# Antibody side chains at the surface of a ubiquitin-like domain

The starting design was an antibody Fv set against a ubiquitin-like domain-containing protein from Bacillota. Every structure and binding outcome described here came from a model, and none was measured. Residues are numbered sequentially along each chain, not by an antibody numbering scheme.

Target: MNEKMSINIEIPGINTTHNFLVPSDMSVSKITVLVLQTLMEEYPDAQGSKNENHMLIQESTGKALVQNCGLKQLGIVNGETLLLV

Starting design: VH: DVQLQESGPSLVKPSQTLSLTCSVTGDSISRRKWSWIRKFPGNRLEYMGYVDYSGSATYNPSLKSRISITRDTSKNQYYLDLNSVTTEDTATYYCANRYSLYWGQGTLVTVSA VL: DIVLTQSPATLSVTPGNSVSLSCRASQSVGVLFHWYQQKSHESPRLLIKYISNLDSGIPSRFSGSGSGTDFTLSINSVETEDFGMYFCQQLFPGQATFGGGTKLEIK

The predicted pose of the binder on its target:
């Protein structure tokens, strides 16, 4: 059963914050692609490449999230802020 | 593009409160986290604290009871108040986003009798 | 508090030579780790963000590396415009702190 989680994605480089509802077991790499696709639709000139050098950082710990793990597996809770860099 | 500009007095007497304003243009402050950083005459940098989305602030423990960082979203400004200053608070004060990715020009504040 | 110790305090170099600046943390830090250049009477200039990512407009002769407690800023073929102060910063865990700086000066 694919439970969903609400997360805030802060993108320091373009000064924006977006809320996303994602499956809690979706991998960090897939979430990154999803977020980048959304940003490219809203900010087509701001994004140069997909997920090649981007990472999600848990704001509360400063740690980069492991790419092949889901948010629930990593202990991310509903309403947390992640940084996309 | 986002611009940060510090304003306030350049001279403050010991025991007074140092009060600075950061005016932000090109972005709304209500959806970002904003910080104050200072540089002492010996080239030492100190991260003073930041204010978050809710208006709550987190402070450097070394400053805890003396510092206040607040904001006024209707003016798109945020503020530093540093109480009970001494000459050791003489520094260049910068506003910046929380992650130190972009900074204001800085304003020198001298604390002197 | 996490102490960032930069070494050397002063580094004298002839333009054209390459250098490495060290920043060592008293305990492990996360990826929110930045390098700045600061020249007299200017605001700090962001060089490297998130350990190794060059900021926009920074020459490719600058690079950053490291993890945990040991971090390095490298400058290949130093140019005269590179002289000045260099600071490292960590933002997490705990209280954000800066290193004491390394002065890069002409030999």
């Amino acid at each position: 059963m694919n439970e969903k989680m609400s997360i805030n994605i802060e993108i320091p480089g373009i000064n924006t914050t977006h809320n996303f509802l994602v499956p809690s077991d979706m991998s960090v790499s897939k979430i990154t692609v999803l977020v980048l696709q959304t940003l490219m639709e809203e900010y087509p000139d701001a994004q140069g490449s997909k997920n090649e050098n981007h990472m999600l950082i848990q704001e509360s710990t400063g740690k980069a999230l492991v790419q092949n793990c889901g948010l629930k597996q990593l202990g991310i809770v509903n309403g947390e802020t992640l940084l996309l860099v | 593009d986002v611009q940060l500009q510090e304003s306030g007095p350049s001279l403050v007497k010991p025991s007074q409160t140092l009060s600075l304003t950061c005016s932000v243009t090109g972005d709304s402050i209500s959806r970002r986290k904003w910080s104050w950083i200072r540089k002492f005459p010996g080239n030492r940098l100190e991260y003073m604290g930041y204010v978050d989305y809710s208006g709550s602030a987190t402070y450097n423990p070394s400053l805890k009871s003396r510092i206040s960082i607040t904001r006024d979203t209707s003016k798109n400004q945020y503020y530093l108040d540093l109480n009970s200053v001494t000459t050791e608070d003489t520094a260049t004060y910068y506003c910046a986003n929380r992650y130190s990715l972009y900074w204001g020009q800085g304003t020198l504040v001298t604390v002197s009798a | 508090d996490i102490v960032l110790t930069q070494s050397p305090a002063t580094l004298s170099v002839t333009p054209g030579n390459s250098v490495s600046l060290s920043c060592r943390a008293s305990q492990s830090v996360g990826v929110l780790f930045h390098w700045y250049q600061q020249k007299s009477h200017e605001s700090p200039r962001l060089l490297i963000k998130y350990i190794s990512n060059l900021d926009s407009g920074i020459p490719s002769r600058f690079s950053g590396s490291g993890s945990g407690t040991d971090f390095t800023l490298s400058i290949n073929s130093v140019e005269t415009e590179d002289f000045g102060m260099y600071f490292c910063q960590q933002l997490f865990p705990g209280q954000a702190t800066f290193g004491g700086g390394t002065k890069l000066e002409i030999k």

Heavy-chain Arg32 and Tyr102 hydrogen-bonded to target Asn15, while heavy-chain Lys33 and Arg98 formed salt bridges with target Glu59. Heavy-chain Tyr99 lay against target Glu10, Pro12 and Leu83. Light-chain Val31, Leu32 and Tyr50 covered a hydrophobic strand surface made of target Met55, Ile57, Leu83 and Val85, and light-chain Phe92 rested on the neighbouring turn.

Each later design was built from, and compared with, the best so far, called the incumbent.

## 1. Light-chain Phe92Asp

Phe92, in CDR-L3, had packed against target Ser60, Thr61 and Gly62. With aspartate there, predicted affinity was essentially unchanged, and the starting design remained the incumbent.

Asp92 made no lasting contact, but light-chain Pro93 reached target Ser60 and light-chain Val31 reached target Met55. These gains may have offset the loss of the ring.

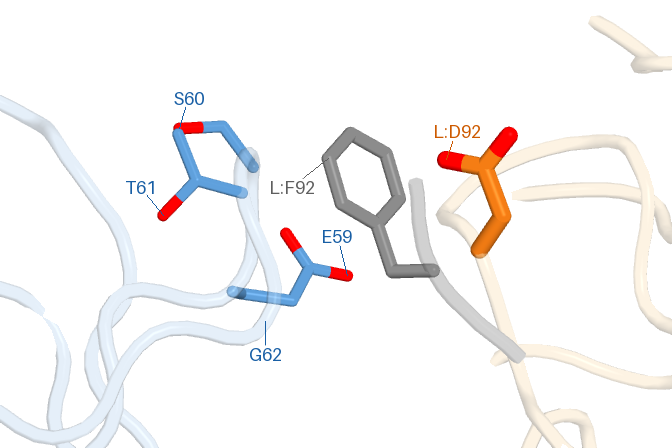
Light-chain Phe92Asp beside target Glu59 to Gly62, with the old side chain gray, the new one orange and target residues blue. These views use one predicted model apiece and draw its polar contacts as dashes; the discussion ignores those that don't recur across predictions.

## 2. Light-chain Phe92Leu

The same phenylalanine on the target's Ser60 to Gly62 turn became leucine. Predicted affinity rose sharply, and this design became the incumbent.

Leu92 touched only target Thr61. However, light-chain Leu32 now packed on target Ile57, and light-chain Pro93 on target Glu59 and Ser60. A smaller hydrophobic side chain probably let its neighbours settle closer while keeping a contact that aspartate could not.

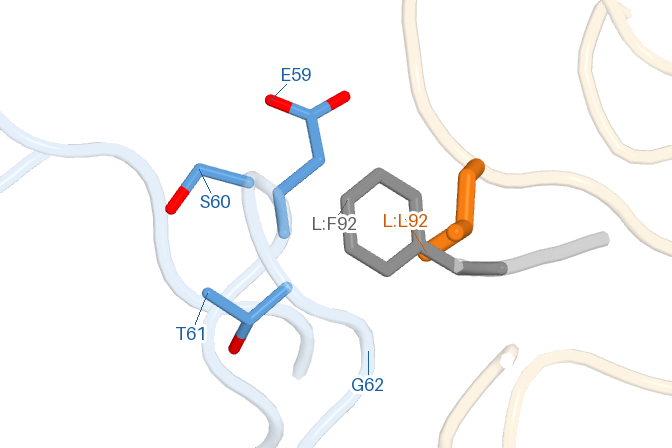
Light-chain Phe92Leu with target Glu59, Ser60, Thr61 and Gly62.

## 3. Light-chain Asn53Arg and Gly94Lys

Asn53, in CDR-L2, had only grazed target Met55, and Gly94, in CDR-L3, had no steady contact. Together the changes were predicted to boost binding, and both were carried forward.

Arg53 hydrogen-bonded to the backbones of target Asn53 and Val85 and packed on Val85, as suits a long side chain rich in hydrogen-bond donors. Lys94 found no stable partner, while heavy-chain Tyr53 gained packing on target Thr17. Arginine offered the more visible explanation, but neither change was tested alone.

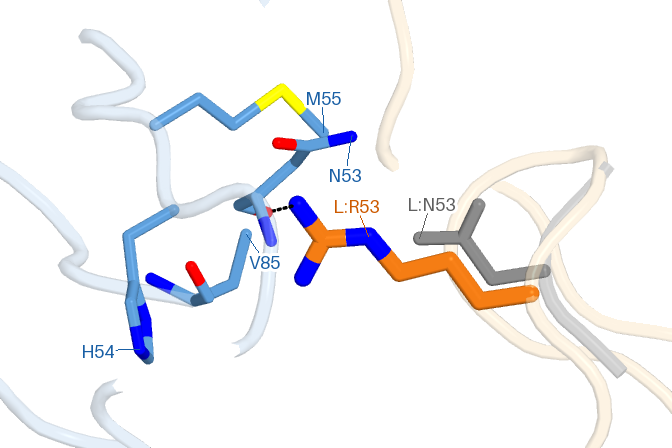
Light-chain Asn53Arg with target Asn53, His54, Met55 and Val85.

## 4. Light-chain Leu32Phe

Leu32, in CDR-L1, had sat against target Ile57, Gly62 and Leu83. Phenylalanine gave a much lower predicted affinity, so leucine stayed.

The ring still touched Ile57 and Leu83 but no longer Gly62. That small difference hardly explained so large a drop, though a rigid ring may have fitted poorly in a space that suited leucine.

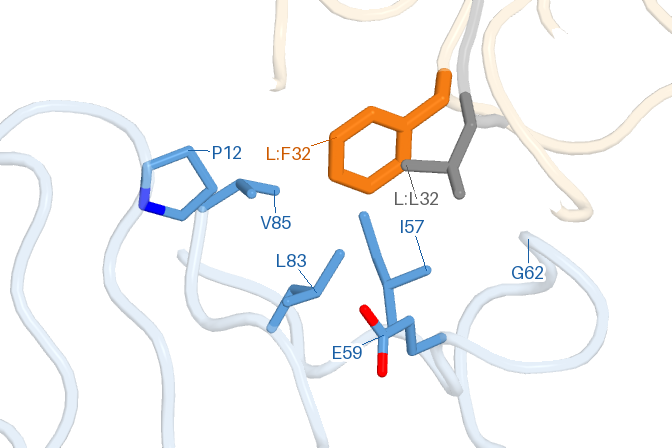
Light-chain Leu32Phe with target Ile57, Gly62, Leu83 and nearby residues.

## 5. Light-chain Tyr50Ser

Tyr50, in CDR-L2, had covered target Ile57 and Val85. The serine design was far inferior by the score and was dropped.

Ser50 barely reached Val85. Light-chain Leu32 also lost target Gly62, light-chain Leu92 lost target Thr61, and heavy-chain Tyr102 lost its hydrogen bond to target Asn15. Uncovering the hydrophobic patch seemed to loosen the wider interface.

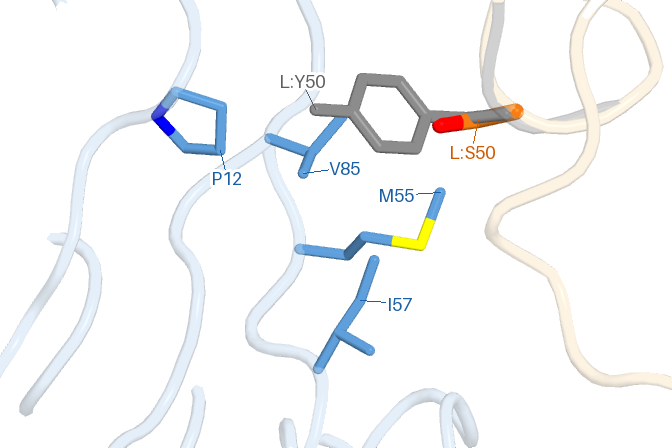
Light-chain Tyr50Ser with target Pro12, Met55, Ile57 and Val85.

## 6. Light-chain Leu92Gln

Leu92, which had packed on target Thr61, was exchanged for glutamine. Predicted affinity fell, and the incumbent stood.

Gln92 only brushed Thr61, and light-chain Leu32 lost the contact with target Ile57 that had arrived with Leu92. Taken with phenylalanine and aspartate, this suggested a preference for a side chain both nonpolar and moderate in size.

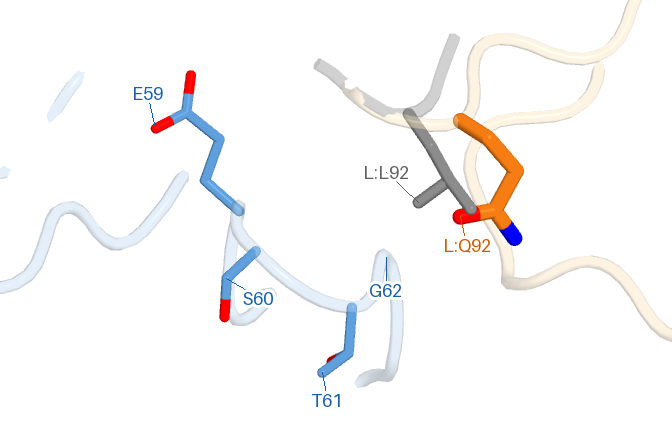
Light-chain Leu92Gln against the target's Glu59 to Gly62 turn.

## 7. Light-chain Tyr50Ile

Isoleucine took the place of the tyrosine lying on target Ile57 and Val85. The change was predicted to diminish binding greatly and was not kept.

Ile50 packed on target Met55 instead, and heavy-chain Tyr102 again lost its bond to target Asn15. Hydrophobicity alone appeared insufficient, perhaps because a short, branched side chain could not span the same surface as the ring.

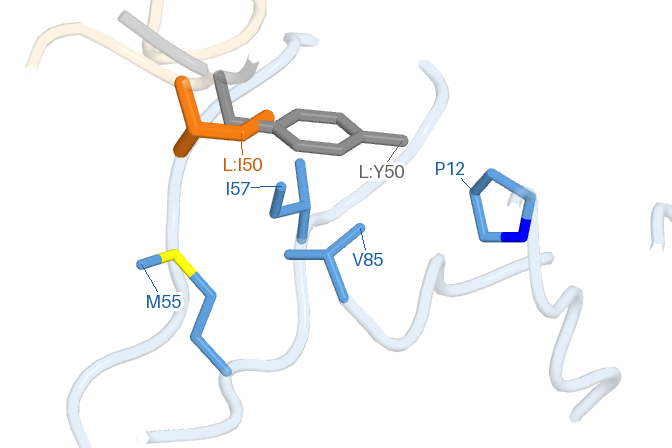
Light-chain Tyr50Ile near target Met55, Ile57 and Val85.

## 8. Heavy-chain Tyr53His

This CDR-H2 tyrosine had hydrogen-bonded to target Glu10 and packed on target Thr17. Histidine left predicted affinity about level, and the incumbent was retained.

His53 had no persistent target contact, so the tyrosine's interactions probably contributed little. A hydrogen bond exposed to water often gains little over bonding to the water itself.

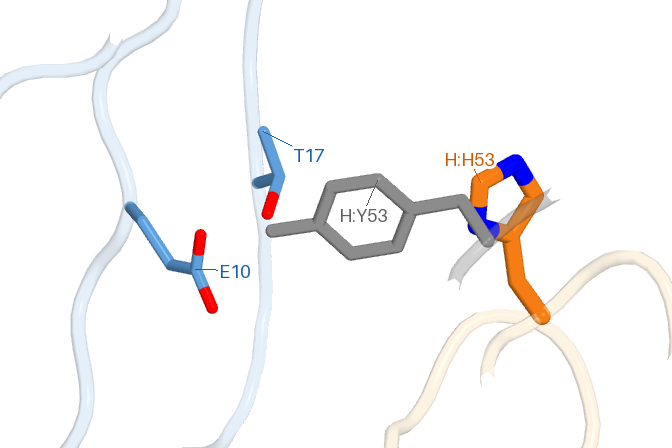
Heavy-chain Tyr53His with target Glu10 and Thr17.

## 9. Heavy-chain Leu101Ser and Tyr102Ile

In CDR-H3, Leu101 had packed on target Pro12, and Tyr102 had hydrogen-bonded to target Asn15. The design was comparable to the incumbent by the score, and neither change was adopted.

Neither new residue held a contact. Heavy-chain Arg32 gained a different hydrogen bond to target Asn15 while losing its bond to that residue's backbone and its hold on target Thr16. This end of CDR-H3 appeared tolerant.

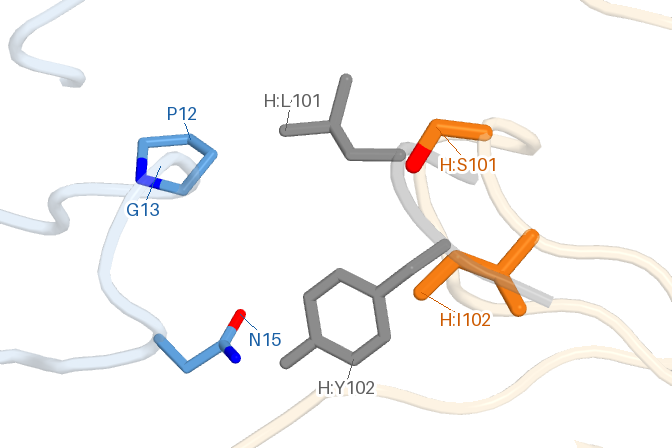
Heavy-chain Leu101Ser and Tyr102Ile with target Pro12, Gly13 and Asn15.

## 10. Heavy-chain Asn97Phe and light-chain Arg53Gln

Asn97, in CDR-H3, had lightly touched target Pro12 and Asn15. Arg53 had bonded to the backbones of target Asn53 and Val85 and packed on the latter. Predicted affinity hardly moved, leaving the incumbent in place.

Phe97 packed on target Asn15, which lost its bond to heavy-chain Tyr102, and Gln53 merely skimmed target Met55 and Val85. Either a gain balanced a loss, or the arginine mattered less than its contacts suggested.

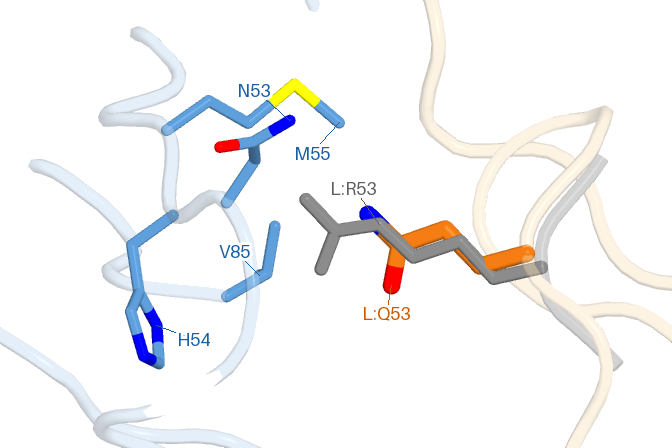
Light-chain Arg53Gln with target Asn53, His54, Met55 and Val85.

## 11. Heavy-chain Asn97Leu and Tyr102Trp

Asn97 had again been just within reach of target Pro12 and Asn15, with Tyr102 bonded to Asn15. The pair was predicted neither to boost nor to diminish binding appreciably, and was set aside.

Leu97 packed on Asn15, but Trp102 had no steady contact. Hydrogen bonds from heavy-chain Arg32 to target Thr16 and heavy-chain Tyr99 to target Glu10 disappeared. Extra hydrophobic bulk near this loop seemed only to trade one interaction for another.

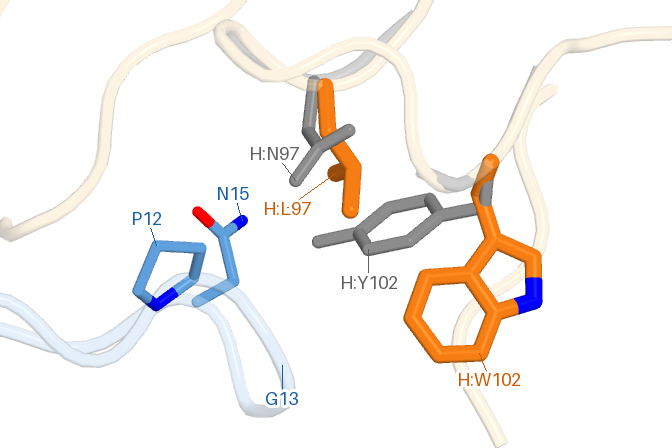
Heavy-chain Asn97Leu and Tyr102Trp beside target Pro12, Gly13 and Asn15.

## 12. Light-chain Leu32Gly

Glycine removed the side chain that had contacted target Ile57, Gly62 and Leu83. Predicted affinity was lower, and leucine was kept.

Gly32 made only faint contact with target Gly62. Light-chain Leu92 lost target Thr61, and light-chain Pro93 shifted from target Glu59 to Thr61. The drop was smaller than with phenylalanine, suggesting that this space tolerated a gap better than an oversized residue.

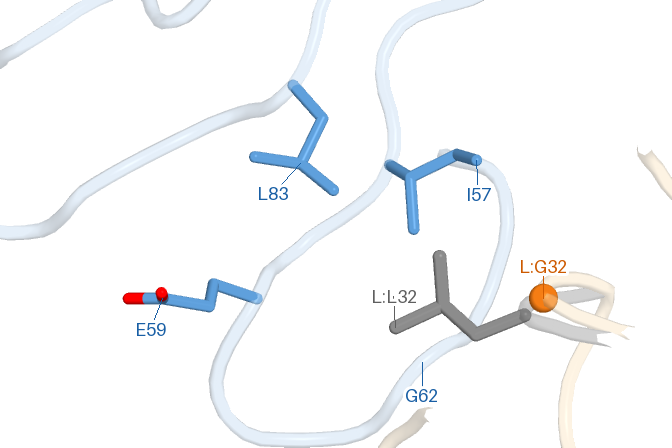
Light-chain Leu32Gly with target Ile57, Glu59, Gly62 and Leu83.

## 13. Light-chain Tyr50Glu

The ring over target Ile57 and Val85 gave way to glutamate. Predicted affinity fell steeply, and the incumbent held.

Glu50 packed on Val85 but not Ile57. Light-chain Arg53 stopped packing on Val85, light-chain Leu32 lost target Gly62, and heavy-chain Arg32 lost its bond to target Thr16. A carboxylate is costly to bury, though the neutral replacements suggested that losing the ring was damaging in itself.

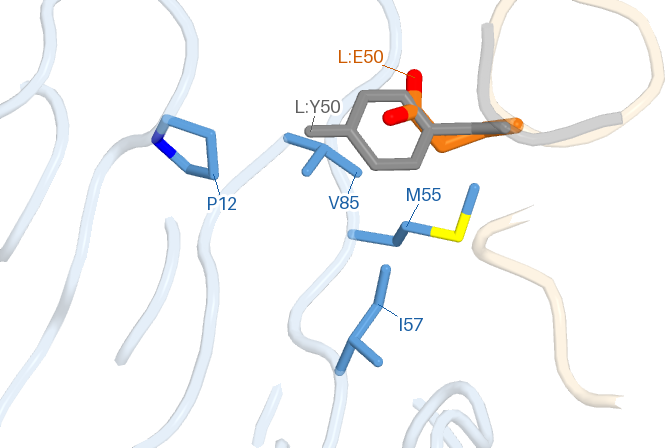
Light-chain Tyr50Glu with target Pro12, Met55, Ile57 and Val85.

## 14. Heavy-chain Arg32His

Arg32, in CDR-H1, had packed on target Asn15 and Thr16, hydrogen-bonding to Thr16 and the Asn15 backbone. With histidine, predicted affinity was higher, and the design became the incumbent.

His32 packed on target Glu10, Pro12 and Asn15. Neighbouring heavy-chain Arg31 gained packing on target Thr16 and hydrogen bonds to target Thr17, including a backbone-to-backbone bond. The compact ring probably let the loop lie closer along the target strand, outweighing the lost arginine bonds and the lost bond from heavy-chain Tyr102 to Asn15.

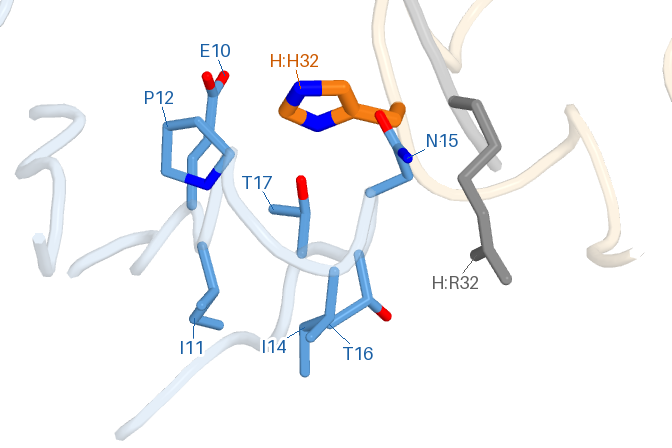
Heavy-chain Arg32His along target Glu10, Pro12, Asn15, Thr16 and Thr17.

## 15. Light-chain Tyr50Asp

In the new incumbent, Tyr50 had spanned target Met55, Ile57 and Val85. Aspartate was predicted to diminish binding severely, so tyrosine remained.

Asp50 retained only Val85. Heavy-chain His32 gained contacts with target Asn15 and Thr16, but heavy-chain Arg31 lost its packing on Thr16 and its backbone pairing with Thr17. Heavy-chain Tyr99 also lost its bond to target Glu59. Once more, poor coverage of the patch apparently unsettled both chains.

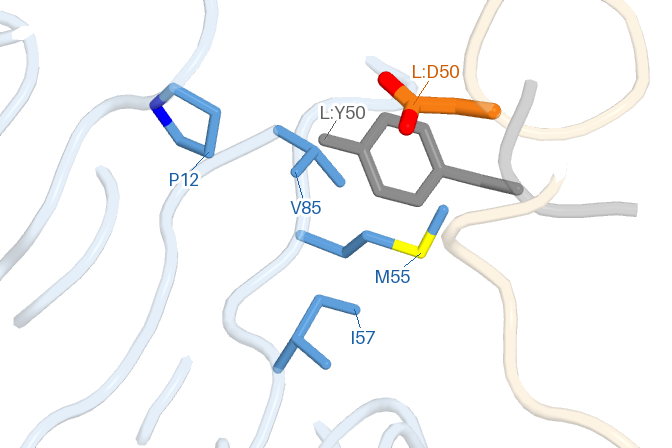
Light-chain Tyr50Asp near target Met55, Ile57 and Val85.

## 16. Light-chain Val29Gln and Tyr50Asp

Val29, in CDR-L1, had grazed target Thr61 and Gly62, while Tyr50 had covered target Met55, Ile57 and Val85. By the score this design was greatly inferior, and both changes were discarded.

The antibody shifted on the target, leaving Gln29 without steady contact and Asp50 scarcely touching Val85. Heavy-chain His32 gained bonds to target Asn15, but heavy-chain Arg31 let go of target Thr16 and Thr17. Tyr50Asp alone had already caused a large drop, so the role of Val29Gln was unclear.

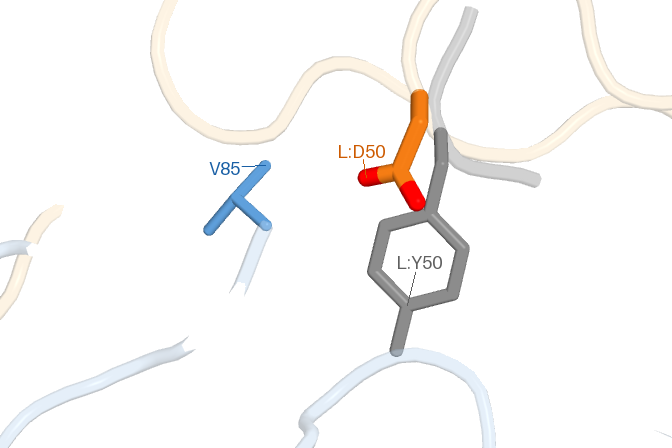
Light-chain Tyr50Asp with target Val85, the old binder laid onto the new pose.

## 17. Light-chain Gly30Ile

Gly30, in CDR-L1, had lain just within reach of target Thr61, Gly62 and Lys63. Isoleucine made predicted affinity far lower and was not adopted.

Ile30 packed on Lys63, yet heavy-chain Arg31 lost its contacts with target Thr16 and Thr17. The added bulk may have tilted the antibody, or the loop may have needed a backbone shape that glycine adopts more easily.

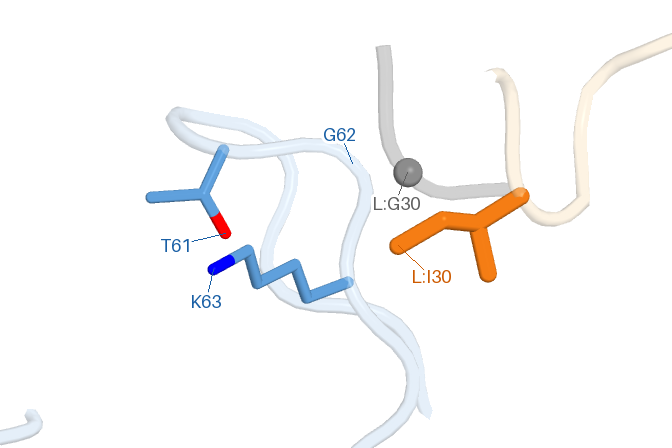
Light-chain Gly30Ile with target Thr61, Gly62 and Lys63.

## What the predictions favored

The best was design 14, carrying light-chain Phe92Leu, Asn53Arg and Gly94Lys with heavy-chain Arg32His. Its predicted affinity was far higher than that of the start, and its interface was modelled with confidence.

Final design: VH: DVQLQESGPSLVKPSQTLSLTCSVTGDSISRHKWSWIRKFPGNRLEYMGYVDYSGSATYNPSLKSRISITRDTSKNQYYLDLNSVTTEDTATYYCANRYSLYWGQGTLVTVSA VL: DIVLTQSPATLSVTPGNSVSLSCRASQSVGVLFHWYQQKSHESPRLLIKYISRLDSGIPSRFSGSGSGTDFTLSINSVETEDFGMYFCQQLLPKQATFGGGTKLEIK

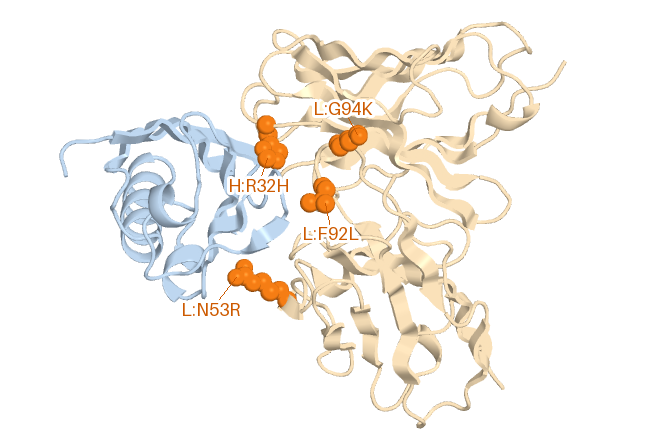
The final complex, with the target pale blue, the binder pale orange and side chains that differ from the start as orange spheres.

The predictions favored close coverage of target Met55, Ile57, Leu83 and Val85, with tyrosine's broad ring at light-chain 50 and leucine at light-chain 32. Beside the target's Thr61 turn, they favored a medium hydrophobic residue at light-chain 92 and glycine over isoleucine at light-chain 30. Light-chain Arg53 and Lys94 helped as a pair, with individual contributions unresolved.

At heavy-chain 32, compact histidine was preferred to arginine and came with backbone pairing to target Thr17. Heavy-chain Lys33 and Tyr99 supplied polar partners for target Glu10 and Glu59 but were never varied. Heavy-chain 53, 97, 101 and 102 tolerated the changes tried, without a net gain.

The changes to avoid, by these predictions, were small, aliphatic or acidic replacements for light-chain Tyr50, added bulk at light-chain 30 or 32, an empty space at light-chain 32, and a polar or bulky aromatic residue in place of light-chain Leu92.